# An antibody Fv against a bacterial DUF2442 protein

The target is a bacterial DUF2442 domain-containing protein: MIFHKIKNVKAMDNLILKIIFENEEVRYYDVKNLICEHKDFEILKDINLFTLVKVDTGGYGISWNDELDISCNTLYYSHYSPS

The starting Fv is: VH: EVKLHQSGAELVNPGASVKISCKAPGYSFAFHQIEWVKQRPGHGLEWIGEILPYPGFINYNEKFKDKATFTADTSSNTAYMQLSSLTSDDSAVYYCAKQPLTYWGQGTTVTVSS VL: DIELTQSPSSMYASLGERVTITCKASQDIDDFLNWFQQKPGKSPKTLIYHTDNLLDGVPSRFSGSGSGQDYSLIISSLEFEDMGIYYCLQNYSLPWTFGGGTKLELK

Predicted structure:
Amino acid sequence: MIFHKIKNVKAMDNLILKIIFENEEVRYYDVKNLICEHKDFEILKDINLFTLVKVDTGGYGISWNDELDISCNTLYYSHYSPS
Amino acid sequence: EVKLHQSGAELVNPGASVKISCKAPGYSFAFHQIEWVKQRPGHGLEWIGEILPYPGFINYNEKFKDKATFTADTSSNTAYMQLSSLTSDDSAVYYCAKQPLTYWGQGTTVTVSS
Amino acid sequence: DIELTQSPSSMYASLGERVTITCKASQDIDDFLNWFQQKPGKSPKTLIYHTDNLLDGVPSRFSGSGSGQDYSLIISSLEFEDMGIYYCLQNYSLPWTFGGGTKLELK
């Protein structure tokens, strides 16, 4: 699949991410849904870790640390919808 | 430094099936595409297809759509490729690789006996 | 399918020489071109993604360039450890396709 690269990510309140893709599309993602399905991500409930999120080199994903990362395509094709 | 670990070499009979595993350490297995690649002498490298375990996308190269089946087990951080109806043309080294073909497994040799 | 034509298919070069390997796509691939090195008996190792981005741990003597249909991998000063086969790959359009490879041997 084509890579839907990420331009910017911002940690918001209530474990929400604001993601700007290189095509300027803006999406909000609720990480609580991710934690519910993937227990290894429960550590992101710690706001000090959650707010460390950054865009990976080349826009291919986002990372909180070396072990917790999500690809741009997972974020793009996620079933989450803000509306 | 991310290493993908593949299952060991397989010697199989014609007409049988084989299931190759590809394990990625770490918490983020389900959130990255796993690519599958075939290599034979004289045929170069061929992209078989890819799986993105979450939210669950699979793309096959049309050439391999009746040969390969991809699955993933997110509880064990393992992707699988099953090759069916094996012939001598399926004798090859098979690789898995992670986003964007940056980290490669060590390869799994499949030998289809005559 | 997008075809990638690598040139040369094989070459000999001396230590310290500047080496250029080319990859021509059958259509514009918008910089979605990657380079790999494979040594005998080993799995491929990614060197460059998206035309010119070196992966961490890849020596700075490697570089990539190009646009549209025409791409190059450059080794500024050849070292002994650089012997092997080099492949290009496009990830612009499915199916992903590889070039035929360039075997680089010491003169």

The site includes the target's N-terminal segment (M1 to K5), a loop carrying Y60, a strand from L68 to S71, and helical residues such as L34, F41, T74 and Y77. Antibody residues are labelled VH or VL and numbered sequentially along each chain, and unlabelled residues belong to the target. All structures and binding changes here are computed by a model, and none is measured. Each design is built from, and compared with, the best so far, called the working design.

## The heavy chain at the N-terminus and helices

VH E50L reduces predicted binding. The original glutamate, in CDR-H2, hydrogen-bonds to the backbone of M1. The mutant cannot be placed reliably, but leucine has no polar group to keep that bond, which may explain the loss.

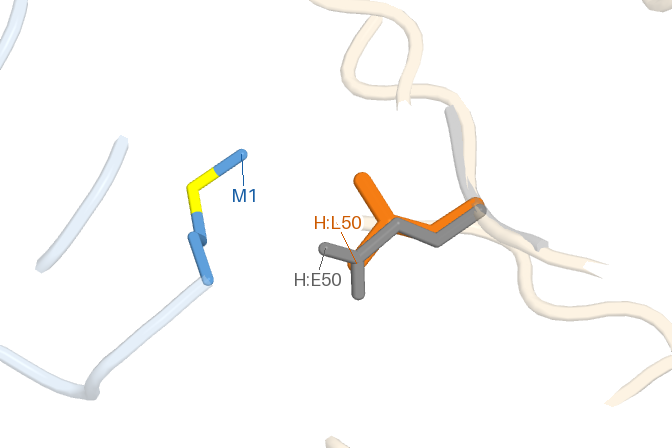
VH E50L laid onto the earlier pose near M1, with the old side chain gray, the new one orange and target residues blue. Dashes in these pictures mark polar contacts in a single prediction; the discussion ignores those that don't recur across predictions.

VH F31H ranks far worse. This CDR-H1 phenylalanine nestles among L34, H38, F41, I70 and T74, while its backbone hydrogen-bonds to S71 and T74. The mutant's pose is uncertain. A polar imidazole ring may be a poor match for these largely nonpolar surroundings.

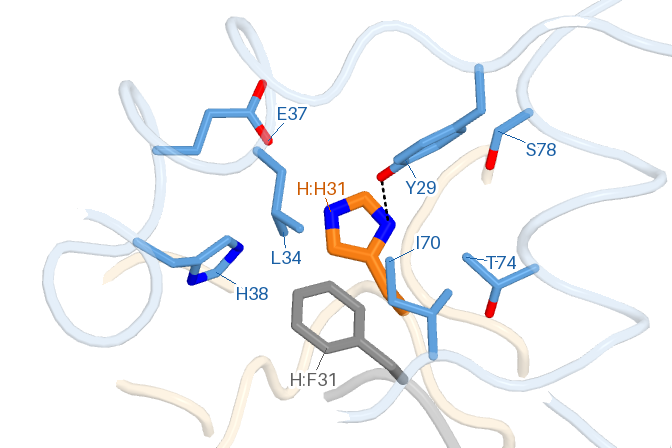
VH F31H with target residues including L34, H38, I70 and T74.

VH Q33T is predicted to impair binding. The glutamine, also in CDR-H1, rests against F3 and hydrogen-bonds to N73. A short, branched threonine may fit this space less well, though there is no dependable structure to check.

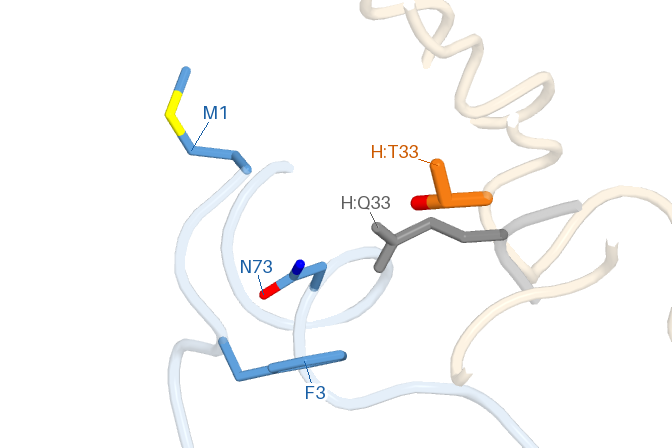
VH Q33T beside M1, F3 and N73.

With VH E50D, predicted binding is improved. Aspartate keeps the hydrogen bond to the M1 backbone and adds close contact with that residue. The shorter side chain plausibly lets M1 settle nearer while still offering it a carboxylate, which leucine could not. This becomes the working design.

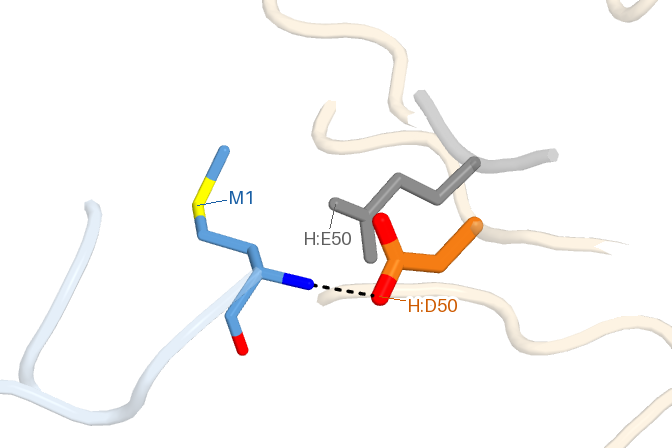
VH E50D next to M1.

VH F31T leaves predicted binding about unchanged. Threonine retains the backbone bonds and the contacts with L34, I70 and T74, but gives up H38 and F41, and VH Y27 loses L68. In exchange, the threonine hydrogen-bonds to the D69 backbone and VH Q33 to the M1 backbone. These gains may offset the lost packing, so an aromatic ring appears optional here. The working design keeps phenylalanine.

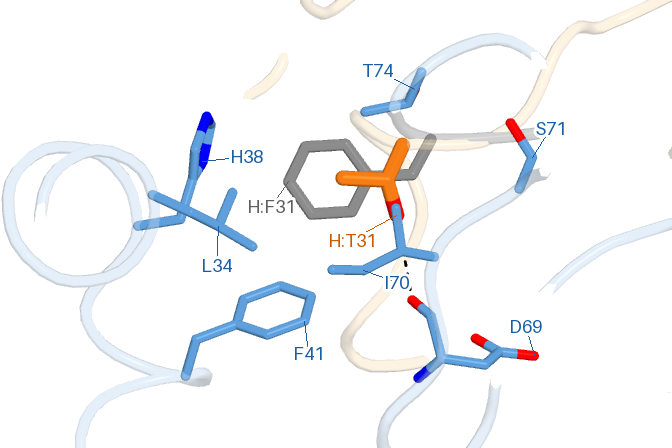
VH F31T among L34, H38, F41, D69, I70, S71 and T74.

VH Q33Y is predicted to destabilize the complex greatly. In the working design, the glutamine lies against both M1 and F3 and bonds to N73. Tyrosine may be too bulky for that space, although no reliable pose emerges to show a clash.

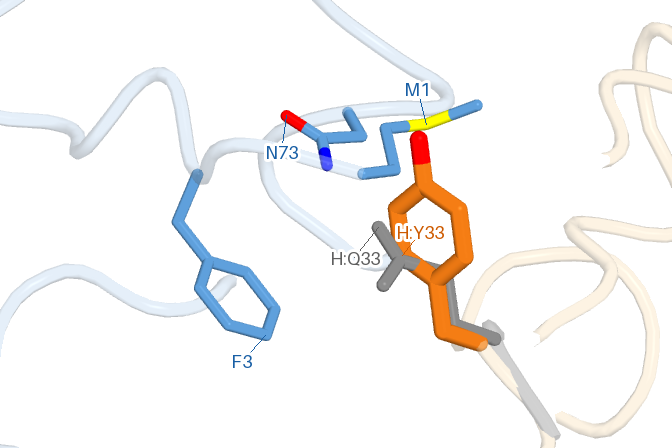
VH Q33Y laid onto the earlier pose, with M1, F3 and N73.

## The flanking contacts and the VH–VL junction

VH Y27V + VH D50I + VL W96L ranks much worse. In CDR-H1, VH Y27 covers D40, E67 and L68. VH D50 bonds to M1, and VL W96 in CDR-L3 lies along M1, I2 and F3. Two large aromatics shrink and a carboxylate disappears, but the resulting structure is too uncertain to apportion the loss.

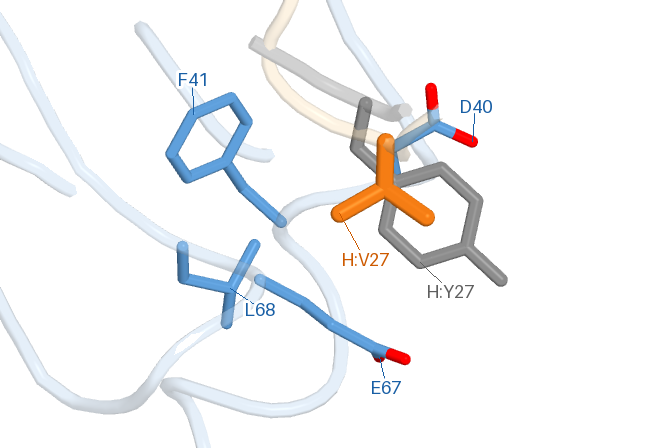
VH Y27V, one mutation of this design, with D40, F41, E67 and L68.

Predicted binding is sharply reduced by VH L52S + VH P55L + VL Y49H. In CDR-H2, VH L52 touches M1 and N73, and VH P55 meets Y77. The framework residue VL Y49 lies against T57 and Y60. The model cannot settle on a pose. Reduced nonpolar surface or a loop loosened by losing proline could each contribute.

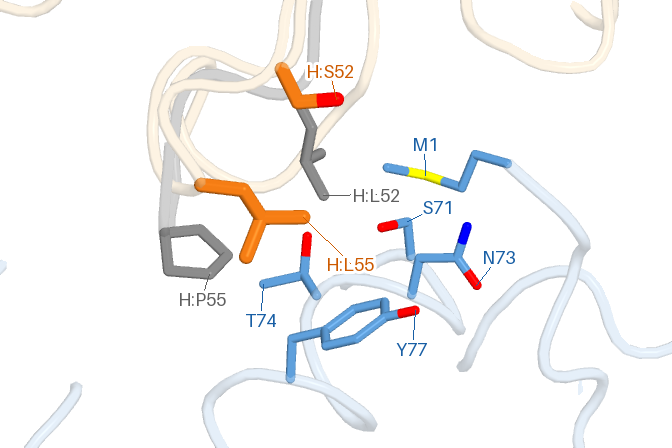
VH P55L and VH L52S near M1, S71, N73, T74 and Y77.

VH Q33L + VH D50I + VL W96F is predicted to impair binding. The leucine keeps only F3, the isoleucine has no lasting target contact, and the phenylalanine keeps only I2. All three therefore leave M1, as do VH L52 and VH F57, while VH Y27 loses L68. VL F32 and VL N91 pick up F3, apparently too little compensation. The pattern suggests that enclosing M1 matters, though no single mutation can be blamed.

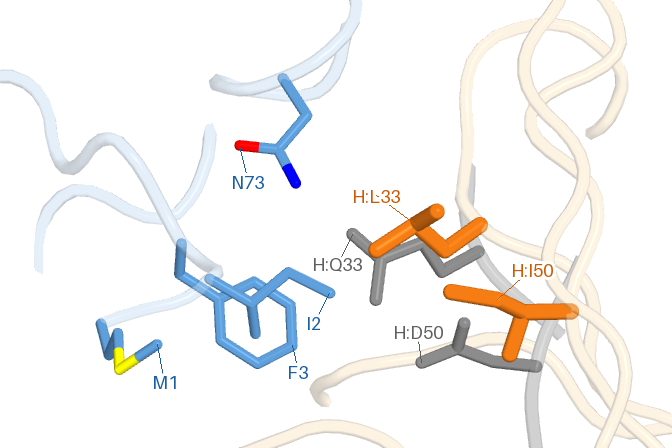
VH Q33L and VH D50I with M1, I2, F3 and N73.

## The light-chain loops

VL L94F ranks worse. In CDR-L3, the larger ring keeps the leucine's contact with M1 and extends to I2, but VH Q33 loses F3. The extra bulk may shift the N-terminal segment, gaining contact in one place at a cost in another.

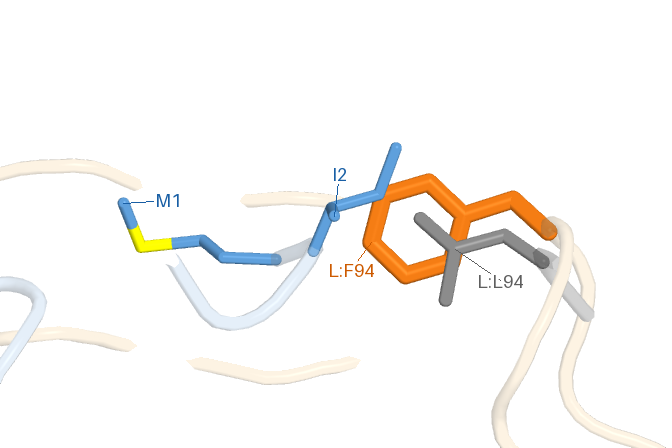
VL L94F beside M1 and I2.

VL H50D is predicted to stabilize the complex substantially. In the working design, this CDR-L2 histidine only grazes K5. Aspartate forms a salt bridge with K5 and both hydrogen-bonds to Y60 and lies against it. VH Q33 also gains a bond to the M1 backbone. A carboxylate can pair with the lysine's positive charge while accepting a hydrogen bond from the tyrosine, which probably explains the gain. The working design now carries both VH E50D and VL H50D.

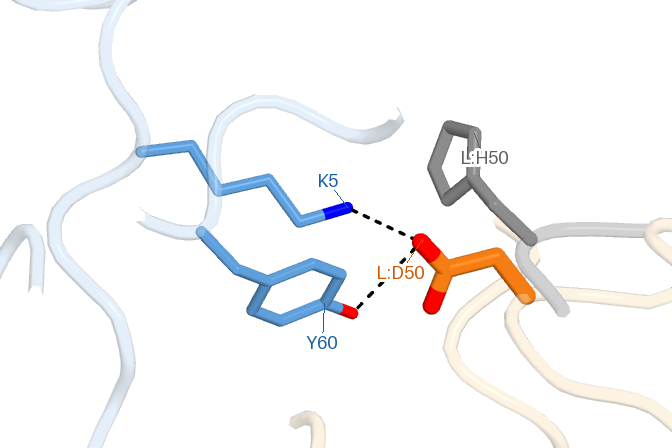
VL H50D with K5 and Y60.

## Across the two chains

With VH F31W + VH P100H + VL L94R, predicted binding is greatly reduced. Tryptophan enlarges the ring facing L34 and F41, histidine replaces a CDR-H3 proline resting on Y60, and arginine brings charge beside the nonpolar M1 and I2. Any of these could be disruptive, and the pose is too uncertain to say which.

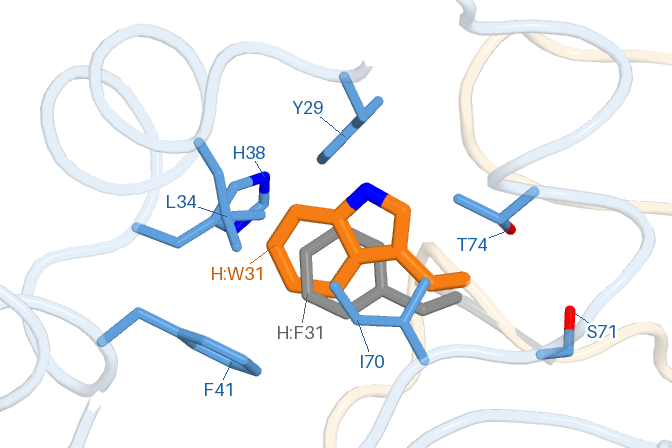
VH F31W laid onto the earlier pose, with residues including L34, H38, F41, I70 and T74.

VH Y54D + VH F57I + VL S93G ranks better. In CDR-H2, the aspartate keeps the backbone bond to T74 but loses the tyrosine's packing there and its hydrogen bond to Y80. It also sits near the like-charged E37. The isoleucine preserves contact with M1 and Y77, and the glycine, like the serine, only brushes I2. These contacts do not explain the gain, and no mutation can be credited alone. All three join the working design.

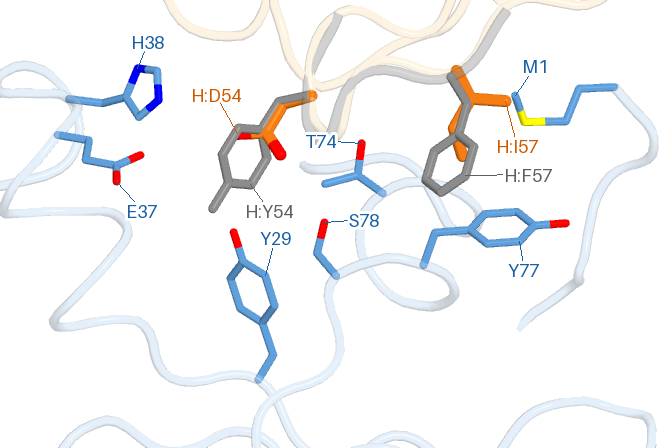
VH Y54D and VH F57I with residues including M1, E37, T74 and Y77.

## Between F3 and N73

After VH Q33P, predicted binding is essentially unchanged. Proline still touches M1 and F3 but lacks the glutamine's hydrogen bonds to N73 and the M1 backbone, and VL W96 now bonds to that backbone instead. Since threonine and tyrosine both fare worse, fit may matter more here than hydrogen bonding. The working design retains glutamine.

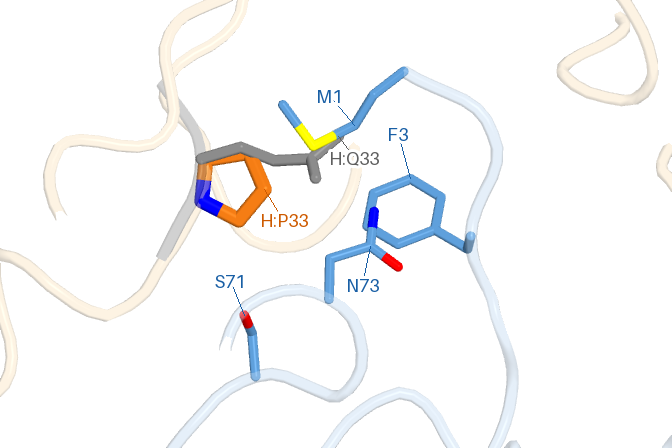
VH Q33P near M1, F3, S71 and N73.

VH Q33N + VH P55I + VL G93V is predicted to impair binding severely. Asparagine touches M1 but loses F3 and the glutamine's hydrogen bonds. Isoleucine still meets Y77, while valine makes no consistent contact. VH D54 loses its backbone bond to T74, perhaps because the neighbouring proline no longer shapes the loop, and VH Y27 loses L68. New contacts from VH Q99 to F3 and Y60, and from VL Y49 to T57, apparently cannot compensate. Each mutation's share remains unknown.

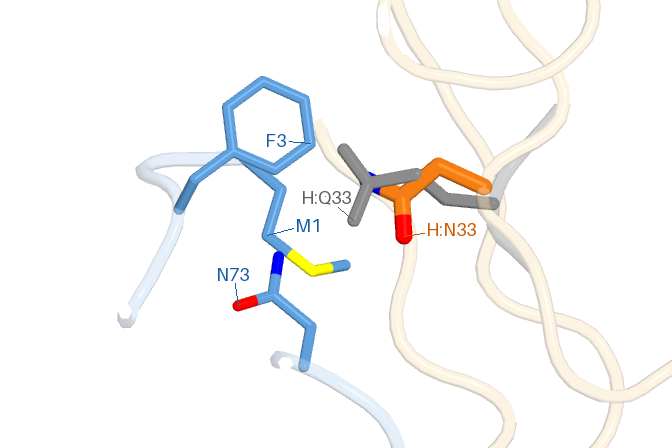
VH Q33N, one mutation of this design, with M1, F3 and N73.

## What the target asks of a binder

The best design carries VH E50D + VH Y54D + VH F57I + VL H50D + VL S93G. It ranks far better than the start, and its interface is predicted with confidence.

Its sequence is: VH: EVKLHQSGAELVNPGASVKISCKAPGYSFAFHQIEWVKQRPGHGLEWIGDILPDPGIINYNEKFKDKATFTADTSSNTAYMQLSSLTSDDSAVYYCAKQPLTYWGQGTTVTVSS VL: DIELTQSPSSMYASLGERVTITCKASQDIDDFLNWFQQKPGKSPKTLIYDTDNLLDGVPSRFSGSGSGQDYSLIISSLEFEDMGIYYCLQNYGLPWTFGGGTKLELK

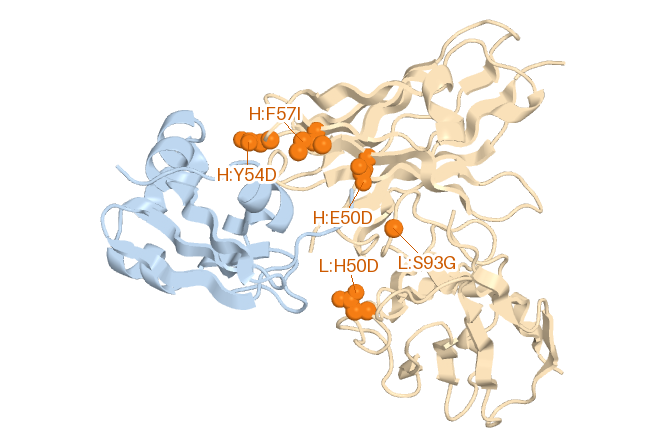
The final complex, with the target pale blue, the binder pale orange and side chains that differ from the start as orange spheres.

The predictions favor two well-placed aspartates. One, at VL 50, pairs with K5 and Y60 and gives the largest gain from a single mutation. The other, at VH 50, bonds to the M1 backbone. Around M1, I2 and F3, they favor a close fit, with leucine at VL 94 and glutamine or proline at VH 33. VH L52 and VL W96 also line this region, though neither is tested alone.

Along the strand and helices, CDR-H1 supplies hydrogen bonds through VH S28, VH H32 and the backbone of VH 31, where phenylalanine or threonine serves. The best design also keeps VH Y27 against L68, VH P55 and VH I57 against Y77, and VH P100 and VL Y49 against Y60.

The predictions argue against leucine at VH 50, histidine at VH 31, threonine or tyrosine at VH 33, and phenylalanine at VL 94. More broadly, they discourage adding bulk or stripping polar partners around the target's N-terminus.